Editing a minibinder against a hydrogenase maturation protease

A phenylalanine on a target helix marks this site on the hydrogenase maturation protease of Sulfolobaceae, amid loops and a second helical stretch. A 63-residue minibinder meets it with two helices.

Target sequence: MKRIAIVGVGNRLMGDDGLGSYLAEALQGNVKGCEVIDLGASGIASFEILKDFDIIIILDAIMMEDKDFDIIKVNNEIDSDELTSTVLDFEYSGSHGLGIQSVLTTLRIMGYFPEVYIVGCRHYVLDVKMGLSKELSEKLENIVIKLADFVKKFNIEIDIKGVLEKLNKVMQNNY

Starting binder: MSEKGKIMLKELEDFRSFLRKLHKELEDEYNKSSSKKERKKLAKDRNILTKLIAQIEEEIRKL

Structure prediction before any mutation:
């Protein structure tokens, strides 16, 4: 049986950059069929446990112009020197790219070649403050629905209502 | 330094320590290998680890 991780990345102190971390928290207790890991702002907080997974699904807030949600499969056949161009050429700019790149490159050097998917959600505000922007907050239900649909092919079940209730509790304390 | 800065510093230091250990393991594997192809791959991977360690050290200096 394949071992699967959903991995949140992001800095809750930087507005929409916290999305992946908030989603990882909301998924705890509301998902079956995978592990949920919050890598935090550095993307390296739980690095060593990622070696035990066959499939890694990364949740990250990214810069996008025409979409609010996108999913990219990272090509596992690329030489470790070229991993950066595949992952980072997909428009991952900002503070998290180096951390995730370093983790993925290290796994490949160790001989681990998981299937890696990046679930990118459009960010709107990257200010020093707690909580998601109103723009992103208004899209959370659709994002969770799309995530739940995507992961069905891995036999992962998300309790969408439970996730949204937990997200609402977190958002009540943030603007 | 903030409490979150202290946590990030420890995480970067632990990752650096892990990368140094991995680099040493690849060095030992390189020294044991008689395959030209395997030695070339190990040397390439060791160079990548050296670059990653340097990047991590730069991030630590920023804290």
């Amino acid at each position: 049986m394949k071992r699967i991780a959903i991995v949140g990345v992001g800095n809750r102190l930087m507005g929409d950059d916290g999305l992946g971390s908030y989603l990882a928290e909301a998924l705890q207790g509301n998902v079956k069929g995978c592990e949920v890991i919050d890598l935090g702002a550095s993307g390296i907080a739980s690095f060593e446990i990622l070696k035990d997974f066959d499939i890694i699904i990364i949740l990250d807030a990214i810069m996008m112009e025409d979409k609010d949600f996108d999913i990219i499969k990272v090509n596992n056949e690329i030489d470790s020197d070229e991993l950066t161009s595949t992952v980072l050429d997909f428009e991952y700019s900002g503070s998290h790219g180096l951390g995730i790149q370093s983790v993925l490159t290290t796994l490949r050097i160790m001989g681990y070649f998981p299937e890696v998917y990046i679930v990118g959600c459009r960010h709107y505000v990257l200010d020093v403050k707690m909580g998601l922007s109103k723009e992103l907050s208004e899209k959370l239900e659709n994002i969770v629905i799309k995530l739940a649909d995507f992961v069905k092919k891995f036999n992962i079940e998300i309790d969408i209502k439970g996730v949204l209730e937990k997200l609402n509790k977190v958002m009540q304390n943030n603007y | 330094m903030s409490e979150k800065g202290k946590i990030m510093l420890k995480e970067l230091e632990d990752f650096r320590s892990f990368l140094r250990k991995l680099h040493k393991e690849l060095e030992d594997e390189y020294n044991k290998s008689s395959s030209k192809k395997e030695r070339k791959k190990l040397a390439k991977d060791r160079n990548i680890l050296t670059k990653l360690i340097a990047q991590i050290e730069e991030e630590i200096r920023k804290l």

All structures and binding outcomes here come from computation, and none has been measured. Edits are always to the binder. Each trial is compared with the template, the best design so far, which changes only when an edit is carried forward.

Trial 1. Leu49, on binder helix 2, rests against target Ile109. Is p.Leu49Ala worth pursuing for binding?

Result: No, it is predicted to bind far worse, and no reliable pose emerges. Alanine is probably too short to cover the greasy isoleucine.

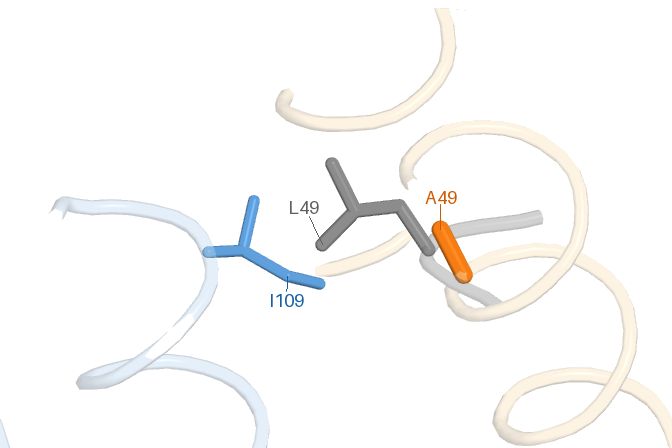
p.Leu49Ala beside target Ile109, with the old side chain gray, the new one orange and target residues blue. Each close-up shows one of several predicted models, with close polar atoms joined by dashes; some don't hold up in repeat predictions, and the text doesn't count them.

Trial 2. Met8, on helix 1, grazes target Ala41, while Asp45, on helix 2, lies against target Ile109. Is the variant with p.Met8Ile and p.Asp45Phe a poorer binder than the template?

Result: Yes, a far poorer one in the prediction, with no dependable placement. A bulky ring may crowd Ile109, but neither edit is tested alone.

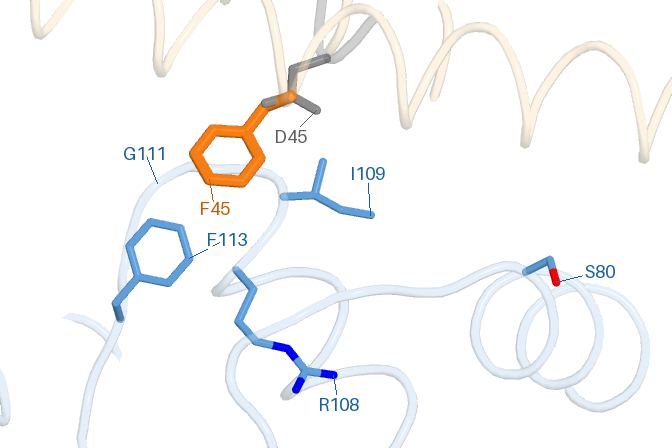
p.Asp45Phe with target Ser80, Arg108, Ile109 and Phe113.

Trial 3. On helix 1, Phe15 contacts target Ile44, Phe47 and Ser102, and Phe18 contacts target Phe47, Glu48, Thr106 and Met110. Do p.Phe15Tyr and p.Phe18Tyr together give better affinity?

Result: No, computed affinity is much poorer, and the pose is uncertain. Burying an added hydroxyl in this largely nonpolar patch could be costly at either position.

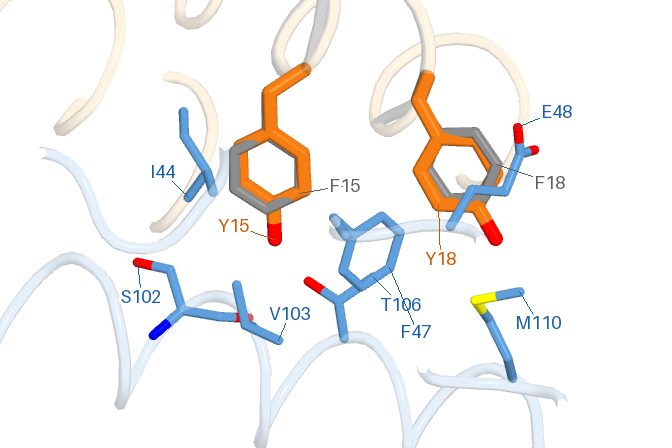
p.Phe15Tyr and p.Phe18Tyr, laid onto the template's pose, around target Ile44, Phe47 and Met110.

Trial 4. Met8 only brushes target Ala41. If the budget covers only variants that improve binding, does p.Met8Tyr qualify?

Result: It qualifies; predicted binding goes up. Tyr8 packs against target Ser42, so a broad ring may meet this loop better than a flexible chain does. Elsewhere, binder Gln55 gains a hydrogen bond to target Gln101, and binder Lys44 loses its salt bridge to target Asp79. This variant becomes the template.

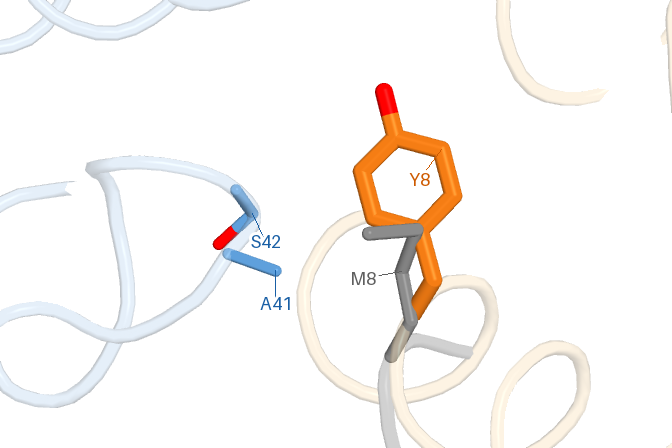
p.Met8Tyr near target Ala41 and Ser42.

Trial 5. Phe15 sits against target Ile44, Phe47 and Ser102, and Asp45 against target Ile109. Would a variant with p.Phe15Ile and p.Asp45Phe bind less well than the template?

Result: Yes, far less well as modelled, with no trustworthy pose. Isoleucine may underfill the ring's space, though p.Asp45Phe, shared with trial 2, could equally be responsible.

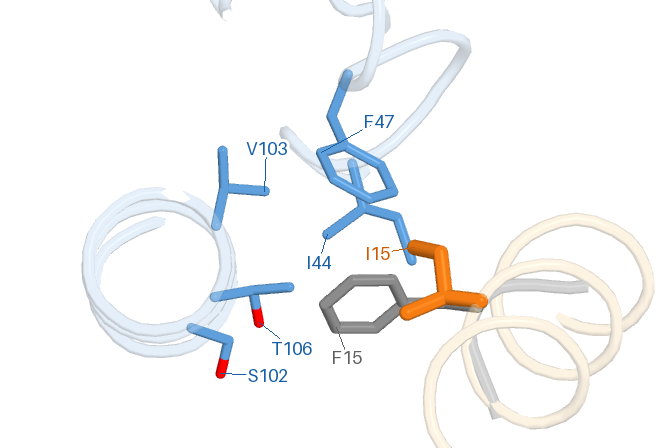
p.Phe15Ile, laid onto the template's pose, among target Ile44, Phe47 and Ser102.

Trial 6. Phe15 has those same partners, and Ile48, on helix 2, touches target Ile109. What is the binding outcome of p.Phe15Glu with p.Ile48Val?

Result: A large predicted reduction. The binder shifts: Glu15 keeps target Ile44 and hydrogen-bonds to Ser102 but leaves Phe47, while Val48 meets target Ser80. Despite some new contacts elsewhere, binder Tyr8 and Glu11 lose their hold on target Ser42. A charge in a greasy patch is a plausible cause, although the edits are not separated.

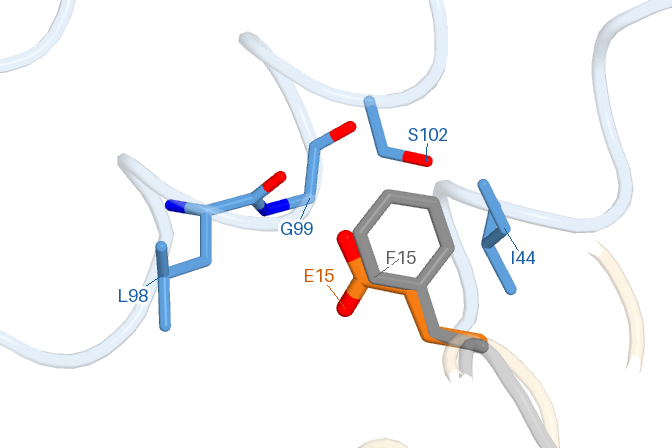
p.Phe15Glu near target Ile44 and Ser102, with the old binder laid onto the new pose.

Trial 7. Tyr8 leans on target Ser42, and Phe18 on target Phe47, Glu48, Thr106 and Met110. Is the pairing of p.Tyr8Ser and p.Phe18His worth pursuing?

Result: No, it is expected to bind much worse, and its placement is unresolved. Both edits shrink the side chain and make it more polar, so either may cost packing.

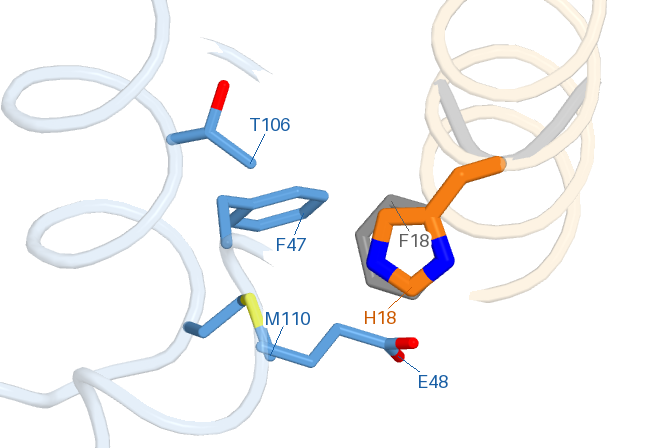
p.Phe18His, laid onto the template's pose, with target Phe47, Glu48, Thr106 and Met110.

Trial 8. Lys4, early in helix 1, touches target Leu13, while Lys44, on helix 2, now has no lasting target contact. Is the variant with p.Lys4Pro and p.Lys44Arg a poorer binder?

Result: No, it is predicted to be a better binder. Pro4 still touches Leu13 and Arg44 finds no steady partner, so the contacts do not explain the gain. Proline is often tolerated near the start of a helix, but neither edit can be credited alone. Both enter the template.

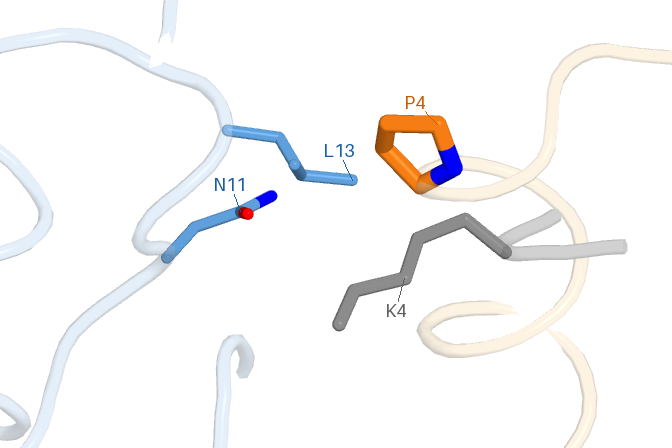
p.Lys4Pro beside target Asn11 and Leu13.

Trial 9. Leu49 packs against target Ile109. Does p.Leu49Arg give better affinity than the template has?

Result: No, far poorer predicted affinity, without a credible pose. Arginine has length to spare but carries a charge. Taken with alanine, this suggests that the position needs nonpolar bulk.

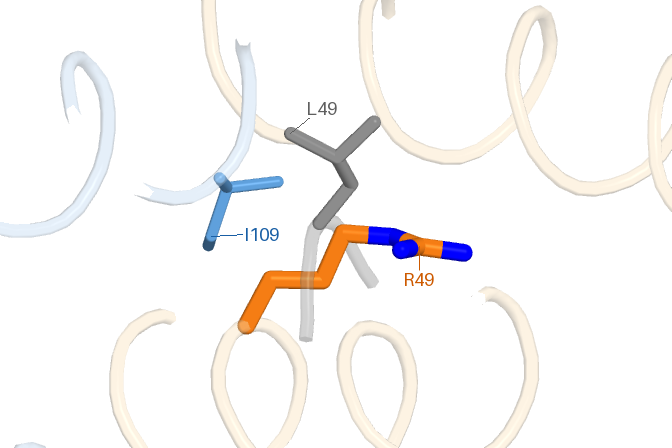
p.Leu49Arg next to target Ile109.

Trial 10. Leu19, on helix 1, rests on target Thr106. With funds only for improved binders, does p.Leu19Ala qualify?

Result: It does not; computed binding drops sharply. Ala19 makes no steady contact and the binder moves. Its Leu12 and Leu22 gain packing, but its Glu11 loses contacts with target Ser42, and its Leu52 leaves target Ser102. Leucine probably fills a space that keeps the binder seated.

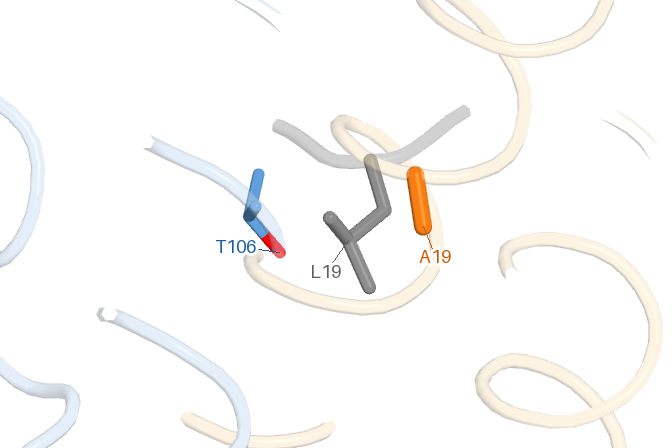
p.Leu19Ala and target Thr106.

Trial 11. On helix 2, Arg44 has no steady partner and Glu59 just reaches target Leu98. Would p.Arg44Lys with p.Glu59Arg bind less well?

Result: Yes, much less well in the model. Lys44 stays unengaged and Arg59 packs on Leu98, but the pose shifts. Binder Tyr8 and Glu11 lose contacts with target Ser42, and binder Phe18 leaves target Glu48. Earlier templates also had Lys44, which makes the charge reversal at 59 the likelier, though unproven, cause.

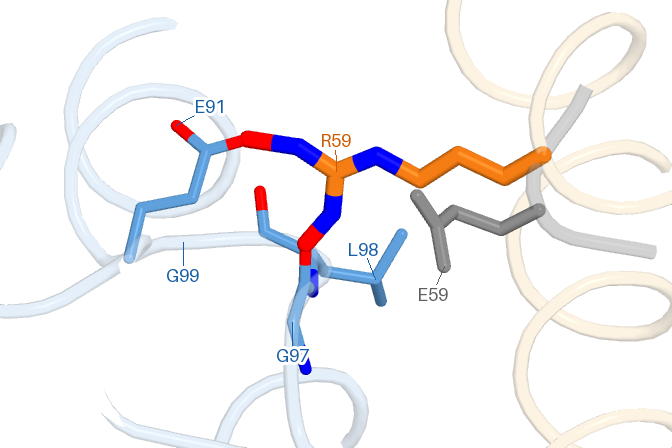
p.Glu59Arg with target Glu91, Gly97, Leu98 and Gly99.

Trial 12. Phe18 lies against target Phe47, Glu48 and Met110. What does p.Phe18Lys do to binding?

Result: It brings a large predicted reduction. Lys18 keeps Phe47 and forms a salt bridge with Glu48, but loses Met110. Binder Glu11 and Gln55 also lose hydrogen bonds, to the target's Ser42 backbone and Gln101 respectively. An ion pair apparently cannot replace the ring's broad nonpolar face.

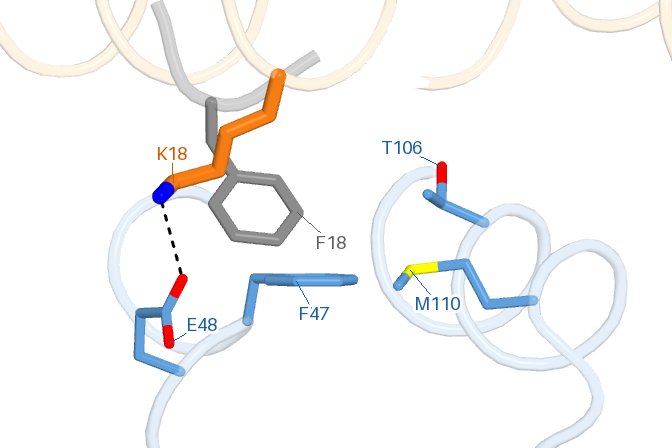
p.Phe18Lys among target Phe47, Glu48, Thr106 and Met110.

Trial 13. Arg44 lacks a stable contact, whereas Leu49 covers target Ile109. Is the variant with p.Arg44Gln and p.Leu49Gln worth pursuing?

Result: No, modelled binding is far worse, and no convincing pose appears. Glutamine is near leucine in size but polar, so the loss fits the other edits at 49, although the edit at 44 may contribute.

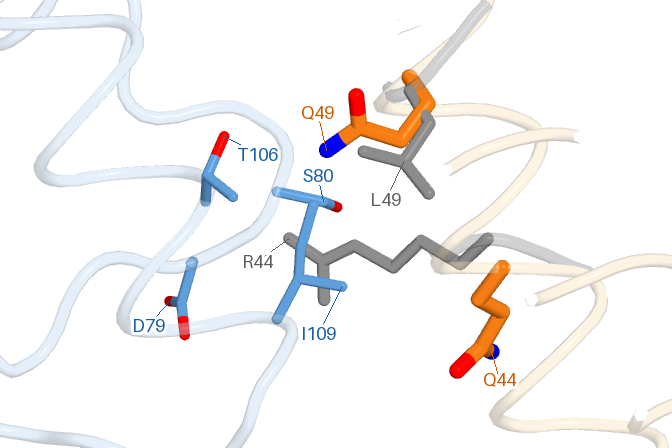
p.Leu49Gln and p.Arg44Gln with target Asp79, Ser80, Thr106 and Ile109.

Trial 14. Leu19 contacts target Thr106. Is the p.Leu19Arg variant a poorer binder than the template?

Result: Yes, it is predicted to be far poorer, and it cannot be placed reliably. A space that alanine seems to underfill probably also resists a long, charged side chain.

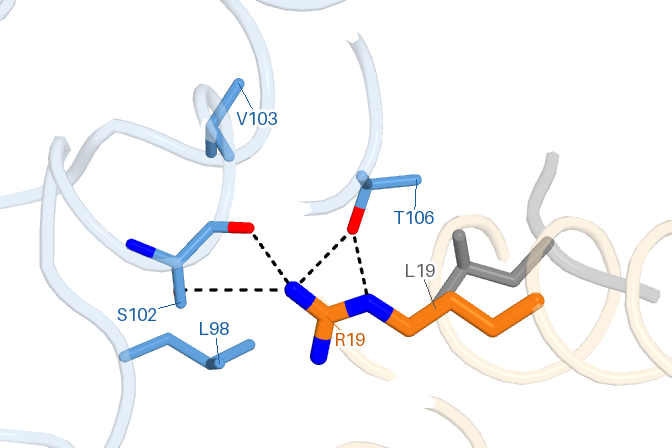
p.Leu19Arg near target Leu98, Ser102, Val103 and Thr106.

Trial 15. Leu22, on helix 1, touches target Met110, and Arg44 has no steady partner. Do p.Leu22Val and p.Arg44Ser give better affinity?

Result: No, expected affinity is much poorer. Val22 still meets Met110 and Ser44 remains unengaged, while binder Gln55 loses its hydrogen bond to target Gln101. These contacts hardly explain so large a fall. Both new residues favor helices less than the old ones, which may matter.

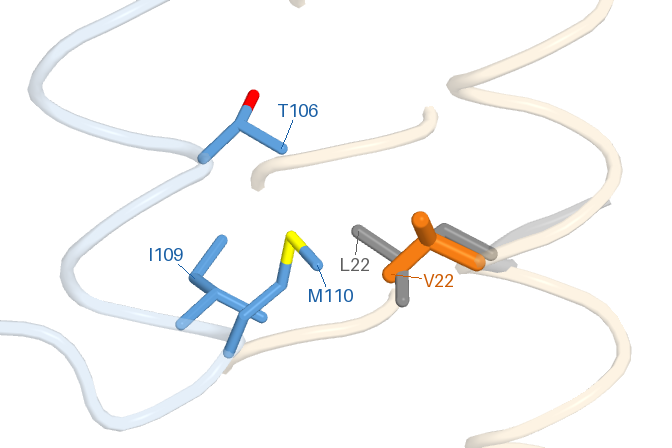
p.Leu22Val with target Thr106, Ile109 and Met110.

Trial 16. Gln55, on helix 2, packs on target Leu98 and hydrogen-bonds to target Gln101. If only gains in binding earn a place in the budget, does p.Gln55Thr qualify?

Result: It does not; predicted binding goes down. Thr55 keeps the Leu98 contact but loses the hydrogen bond, probably because it is too short to reach.

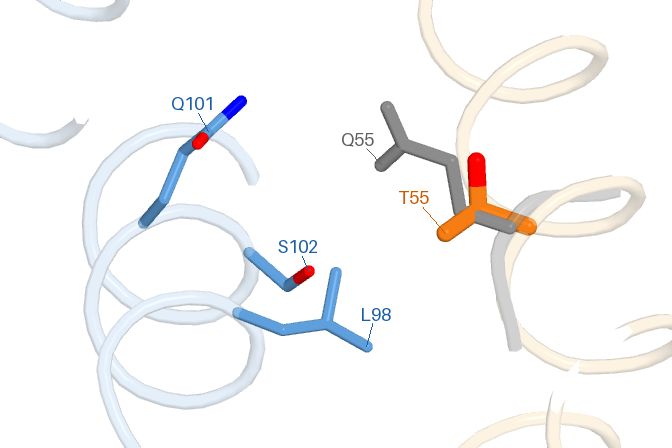
p.Gln55Thr beside target Leu98, Gln101 and Ser102.

Trial 17. Glu11, on helix 1, hydrogen-bonds to target Ser42, including its backbone, and packs against target Ser42, Ile44 and Ala45. Would p.Glu11Tyr bind less well?

Result: Yes, far less well by prediction. Tyr11 touches only target Gly43, and the binder shifts, its Tyr8, Phe15 and Phe18 losing target Ser42, Ile44 and Glu48 respectively. The ring likely cannot reproduce the carboxylate's hydrogen bonds to this loop.

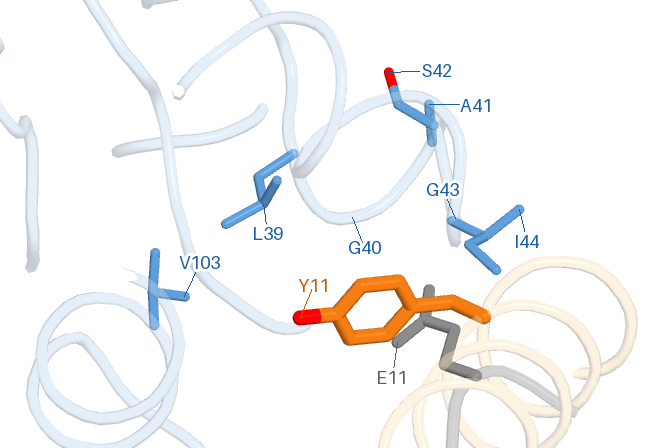
p.Glu11Tyr at the target loop around Ser42, Gly43 and Ile44.

The best design overall is the template from trial 8, carrying p.Lys4Pro, p.Met8Tyr and p.Lys44Arg. It is predicted to bind far better than the start, and its interface is modelled with confidence.

Final binder: MSEPGKIYLKELEDFRSFLRKLHKELEDEYNKSSSKKERKKLARDRNILTKLIAQIEEEIRKL

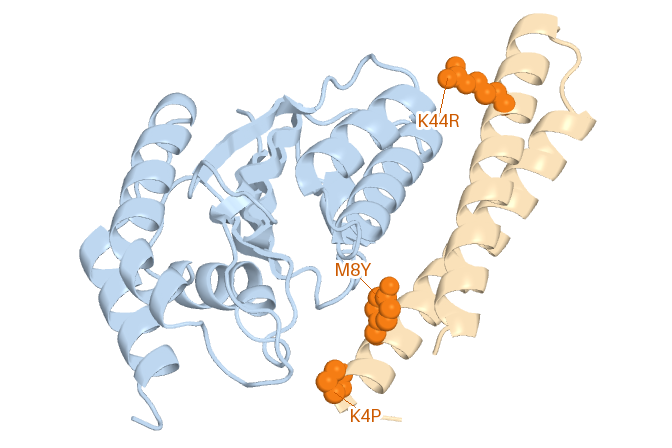
The final complex, with the target pale blue, the binder pale orange and side chains that differ from the start as orange spheres.

The predictions favor a nonpolar core on the binder: Phe15 and Phe18 around target Phe47, Leu19 on target Thr106, and Leu49 on target Ile109. Single edits support this at 18, 19 and 49, while the evidence for Phe15, and for Leu22 on target Met110, comes from paired edits. At the edges, they favor Glu11 hydrogen-bonding to target Ser42, a Tyr8 ring packed beside it, and Gln55 with the reach to bond to target Gln101. Pro4 and Arg44 are favored as a pair.

They weigh against shrinking the core side chains, making them polar or charged, or putting a ring in place of Glu11. A new salt bridge or extra contact is not enough when the core packing or the hold on the target's Ser42 loop gives way.